The target is a phosphopantetheine-binding protein from Streptomyces: MPRALDTASLEQAVAEIWCDILDLPVTKPSEDFMASGGDSIQLLRLISRVKSEFGTELSLVEFLKEPTVESVVAAIAAQS

The starting antibody Fv, numbered sequentially along each chain: VH: EVQLVESGGGLVQPGGSLRLSCAASGYTFTSNRVHWVRQAPGKGLEWVGYNDLNLGKSNYNEKFKGRFTISSDKSKNTAYLQMNSLRAEDTAVYYCSRRDSDTGKRYWGQGTLVTVSS VL: DIQMTQSPSSLSASVGDRVTITCRASQAISYNLAWYQQKPGKAPKLLIYSASKLQTGVPSRFSGSGSGTDFTLTISSLQPEDFATYYCQERGEYGWTFGQGTKVEIK

All structures and binding effects described here are computed predictions, not measurements.

## Mutant 1: H:F29L/H:N54Y

H: and L: mark the antibody's heavy and light chains; unprefixed residues are the target's. H:F29 rests against I41, and H:N54 hydrogen-bonds to the G37 backbone. Replacing both is predicted to weaken binding greatly. No reliable pose emerges, but leucine may fall short of I41, or tyrosine may be too long to keep the backbone bond.

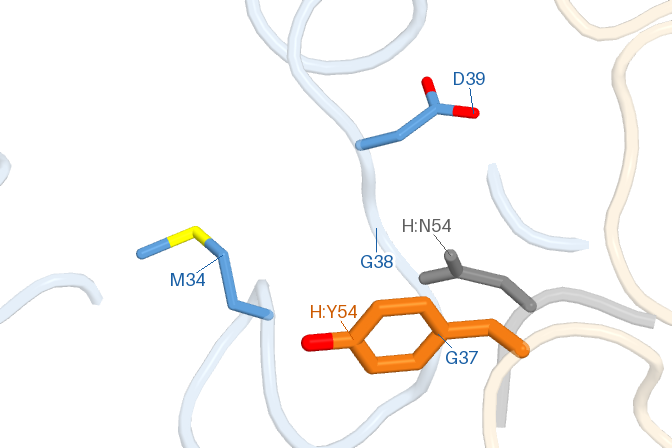
H:N54Y overlaid on the earlier pose near M34, G37, G38 and D39, with the old side chain gray, the new one orange and target residues blue. Here and below, any dashes link polar atoms that lie close in one sampled model; only those that persist from model to model count as bonds in the text.

## Mutant 2: H:S31N

H:S31, in CDR-H1, only grazes I21, L22, D23 and Q42. With asparagine, predicted binding is reduced. The pose is uncertain, though the site may have little room for a larger side chain.

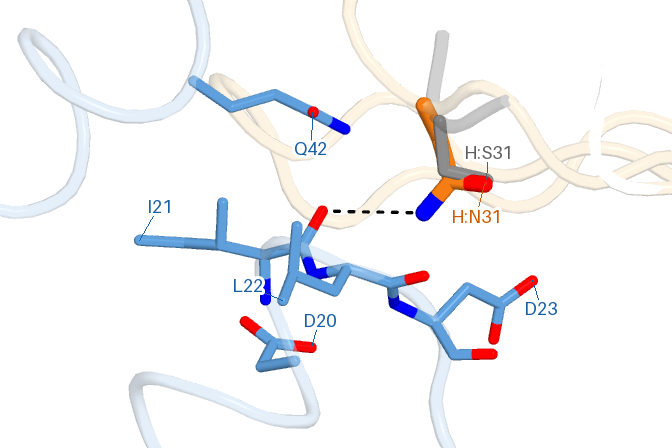
H:S31N beside D20, I21, L22, D23 and Q42.

## Mutant 3: H:N32G/L:Y49Q

H:N32 hydrogen-bonds to D39 and the G37 backbone, while the framework residue L:Y49 lies against D20. The predicted effect is strongly negative, with no dependable pose. Glycine has no side chain to make those bonds and glutamine lacks tyrosine's flat face, so either could be responsible.

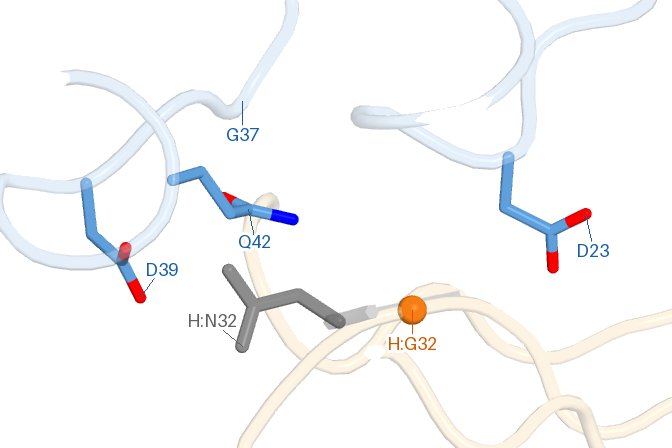
H:N32G near D23, G37, D39 and Q42.

## Mutant 4: H:R33Y/L:R91N

H:R33 contacts L24; L:R91, in CDR-L3, forms a salt bridge with D23 and leans on P25. The modelled interaction gets much weaker, and the binding geometry is unresolved. Removing two positive charges beside an acidic loop is a possible cause, as is the bulk of the tyrosine.

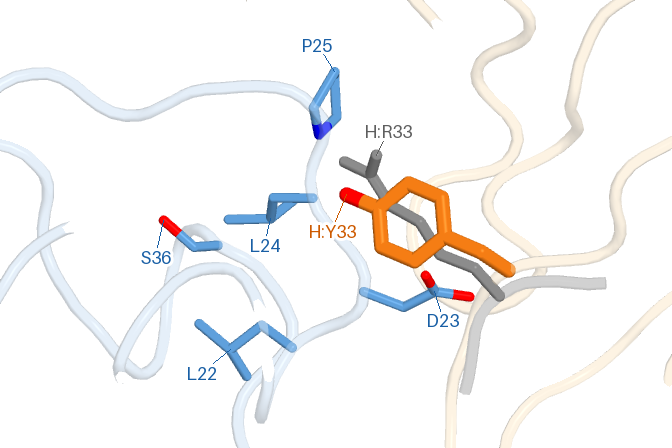
H:R33Y beside L22, D23, L24, P25 and S36.

## Mutant 5: H:L55F/L:G92N

H:L55 sits against G37, and L:G92 brushes P25. The pair is computed to be highly unfavorable and yields no trustworthy pose. Both substitutions add bulk near target loops, which may keep the surfaces apart.

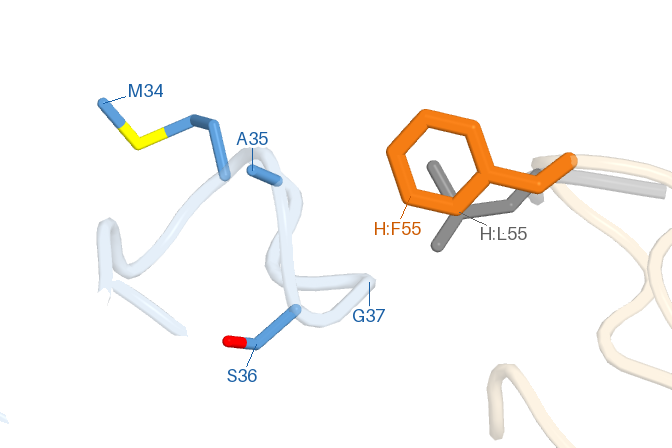
H:L55F overlaid on the earlier pose, near M34, A35, S36 and G37.

## Mutant 6: H:L55Y

Here the CDR-H2 leucine touching G37 changes alone. Tyrosine is predicted to weaken binding. The pose is again doubtful, but a rigid ring may fit this stretch of backbone less well than leucine, consistent with mutant 5.

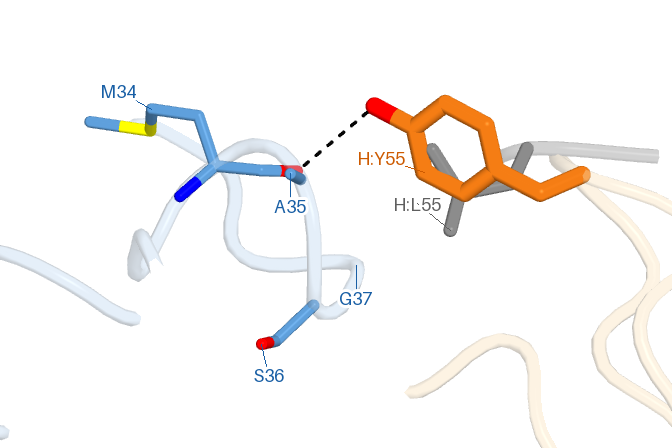
H:L55Y near M34, A35, S36 and G37.

## Mutant 7: H:F29R/H:S31H/L:R91T

These substitutions replace the phenylalanine against I41, the serine skimming I21–D23 and Q42, and the arginine paired with D23. Predicted binding is sharply reduced. Without a credible pose, a charge beside hydrophobic I41, crowding at H:31 and a lost salt bridge all remain possible explanations.

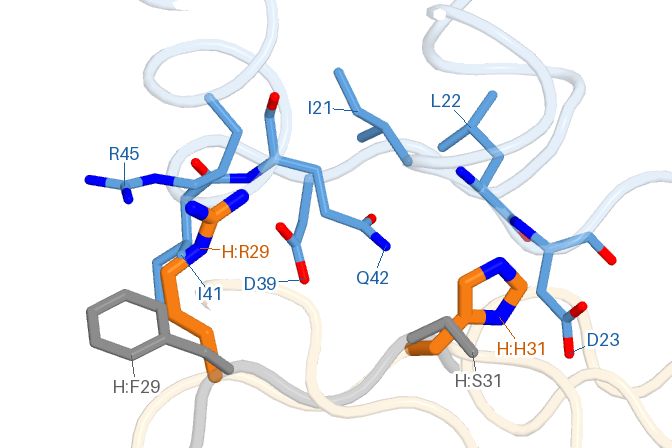
H:S31H/H:F29R overlaid on the earlier pose, near I21–D23, D39, I41, Q42 and R45.

## Mutant 8: H:R33L/H:K57R

H:R33 touches L24 without forming a salt bridge, and H:K57 has no lasting target contact. The pair is predicted to strengthen binding greatly and replaces the starting design as the running best.

H:L33 keeps the L24 contact, while H:R57 just reaches A35, S36 and G37. L:S50 now meets E16, and L:N32 loses its bond to the P25 backbone. Leucine plausibly offers L24 a nonpolar partner without burying a charge, although the two substitutions are not separated here.

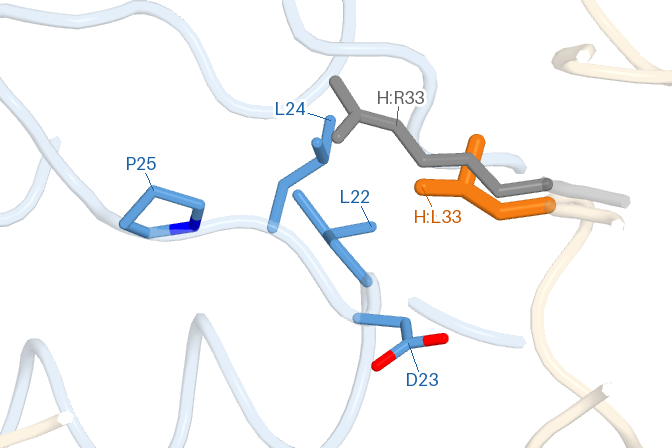
H:R33L beside L22, D23, L24 and P25.

## Mutant 9: H:R99K

H:R99, in CDR-H3, makes a salt bridge with D20 and contacts D23. With lysine the modelled interaction gets stronger, and the substitution joins the running best.

H:K99 retains both contacts and adds a hydrogen bond to the D20 backbone. Its compact charged tip may fit this acidic site better, outweighing the lost contacts of H:S101 with Q42 and L:S50 with E16.

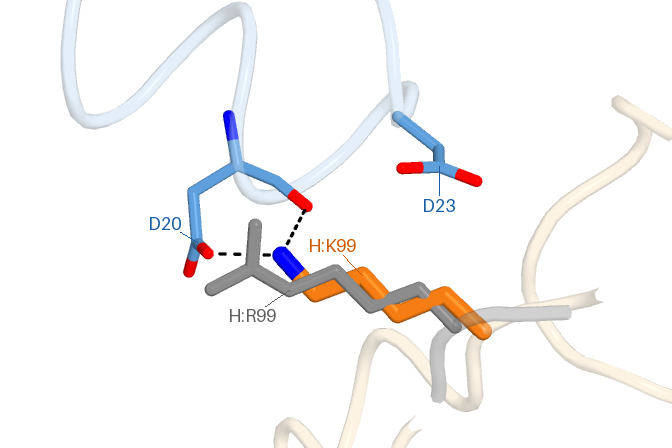
H:R99K with D20 and D23.

## Mutant 10: H:G104F/L:Q55L/L:W96F

Neither H:G104 nor L:Q55 consistently touches the target, whereas L:W96 lies against P25. The predicted effect is positive, and all three substitutions are carried forward.

H:F104 nestles against D20, I21 and R49, L:F96 keeps the P25 contact, and L:L55 stays out of contact. Nearby, H:S101 bonds to Q42 and the I21 backbone, and the H:D102 backbone bonds to R49. The new ring may fill a gap and steady CDR-H3, but its contribution is not isolated.

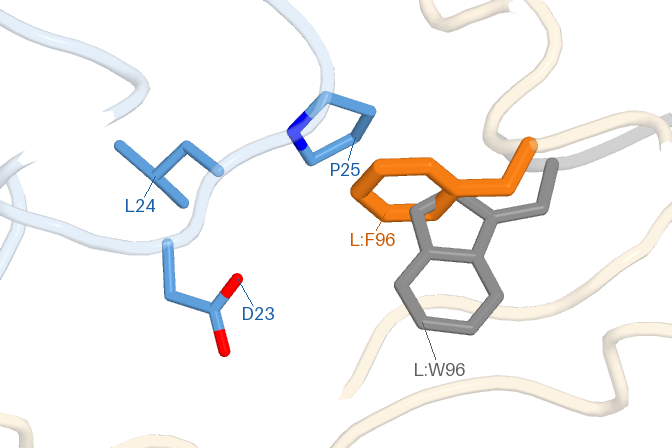
L:W96F near D23, L24 and P25.

## Mutant 11: L:S50K

In the running best, L:S50 of CDR-L2 hydrogen-bonds to D20. Lysine here is computed to be unfavorable.

L:K50 forms a salt bridge with D20 and touches E16, but L:K53 loses its salt bridge with E53. D20 already pairs with H:K99 and L:R91, so another positive charge may add little while disturbing its neighbors.

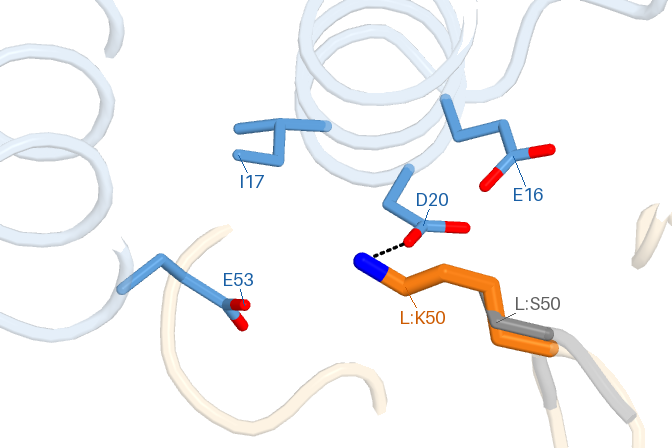
L:S50K among E16, I17, D20 and E53.

## Mutant 12: H:R57T

H:R57 now hydrogen-bonds to the S36 backbone. With threonine, predicted binding is essentially unchanged, and the running best keeps arginine.

H:T57 makes no persistent contact, so the bond seems dispensable. This indirectly suggests that H:R33L mattered more in mutant 8.

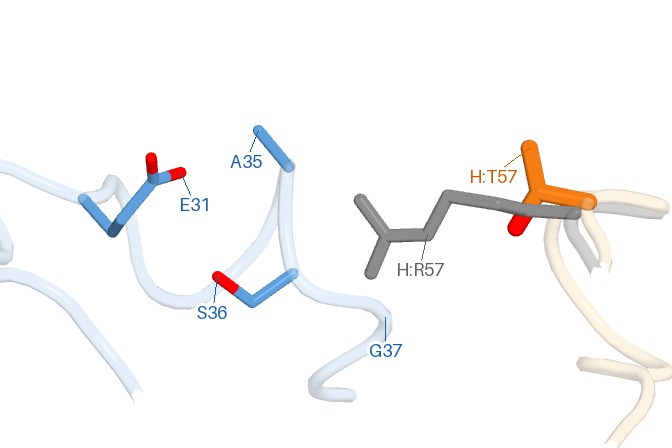
H:R57T near E31, A35, S36 and G37.

## Mutant 13: H:F104Q/L:R91N

H:F104 covers D20, I21 and R49. L:R91 now forms a salt bridge with D20, bonds to the E16 backbone and contacts P25. The predicted effect of replacing both is strongly negative.

H:Q104 only grazes D20, and L:N91 loses steady contact. Hydrogen bonds from H:N32 to D39, H:S101 to Q42 and H:D102 to R49 also disappear. Losing the ring and the charge together probably loosens the wider interface.

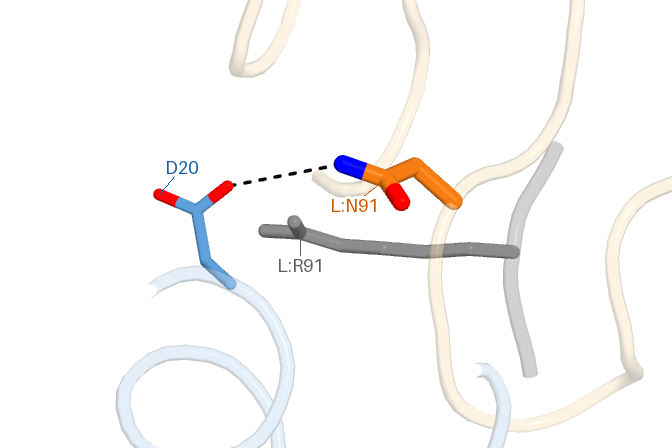
L:R91N near D20, with the old binder overlaid on the new pose.

## Mutant 14: H:L33R/H:K99R/H:F104G

Three starting residues return, replacing the leucine against D23 and L24, the lysine paired with D20, and the ring over D20, I21 and R49. The modelled interaction gets weaker.

H:R33 gains hydrogen bonds to the L22, D23 and S36 backbones, but H:R99 lacks lysine's backbone bond and H:G104 makes no steady contact. R49 loses its bonds to H:D102 and L:Y49 and sits near the like-charged L:K53. The new polar contacts apparently do not offset these losses.

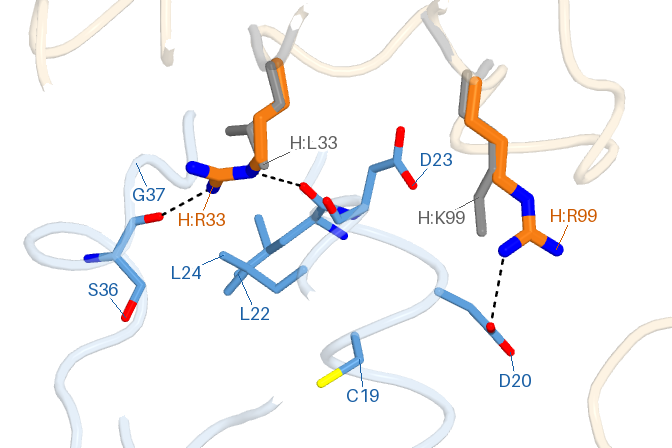
H:L33R/H:K99R with C19, D20, L22–L24, S36 and G37.

## Mutant 15: H:D102E/H:F104H/L:R91Y

H:D102 forms a salt bridge with R45 and bonds through its backbone to R49; H:F104 and L:R91 both contact D20. This combination is predicted to weaken binding severely, and its pose is unreliable. A longer acid, a more polar ring or the missing positive charge could each contribute.

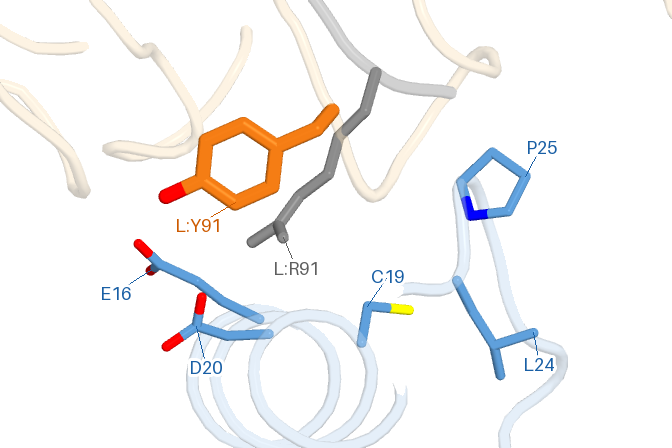
L:R91Y near E16, C19, D20, L24 and P25.

## Mutant 16: H:R57L/H:D102W/L:R91D

The original side chains engage the S36 backbone, R45 and D20, respectively. The substitutions are computed to be very unfavorable, leaving no convincing pose. Since H:57 tolerates threonine, likelier causes are the lost acid opposite R45 and the new acid facing D20.

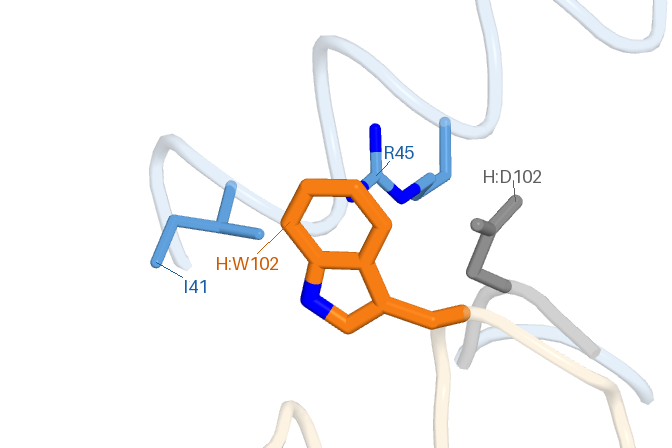
H:D102W overlaid on the earlier pose, near I41 and R45.

## What the target favors

The best design overall is mutant 10, carrying H:R33L/H:K57R/H:R99K/H:G104F/L:Q55L/L:W96F. Its predicted binding is greatly improved over the start, and its interface is modelled with confidence.

Its sequence is: VH: EVQLVESGGGLVQPGGSLRLSCAASGYTFTSNLVHWVRQAPGKGLEWVGYNDLNLGRSNYNEKFKGRFTISSDKSKNTAYLQMNSLRAEDTAVYYCSRKDSDTFKRYWGQGTLVTVSS VL: DIQMTQSPSSLSASVGDRVTITCRASQAISYNLAWYQQKPGKAPKLLIYSASKLLTGVPSRFSGSGSGTDFTLTISSLQPEDFATYYCQERGEYGFTFGQGTKVEIK

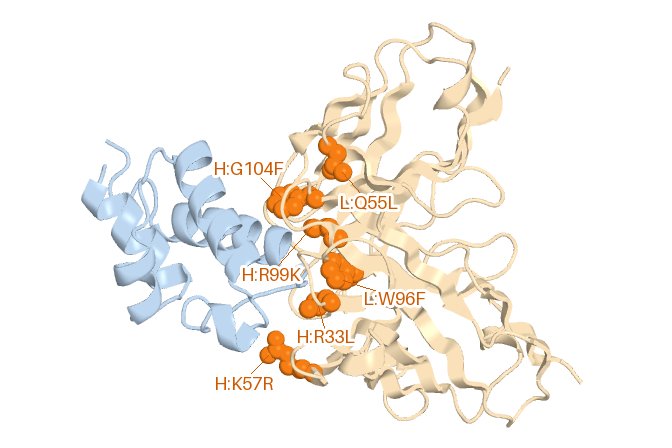
The final complex, with the target pale blue, the binder pale orange and side chains differing from the start as orange spheres.

The predictions favor well-placed positive charges around D20 and D23: lysine at H:99 and arginines at L:91 and H:106. Every mutant replacing L:R91 has much weaker predicted binding, though each carries other substitutions too. Opposite R45, the best design keeps the acid H:D102.

Nonpolar contacts surround these charges: leucine at H:33 against L24, phenylalanine at H:104 against I21 and R49, and aromatic H:Y50 and L:F96 against P25. Short polar side chains at H:32, H:101 and L:50 supply hydrogen bonds to D39, Q42 and D20, while H:57 appears permissive.

The predictions argue against enlarging H:S31, putting an aromatic ring at H:55, adding lysine at L:50, or giving up the existing charge pairs. Fit appears to matter more than simply adding charges or hydrogen bonds.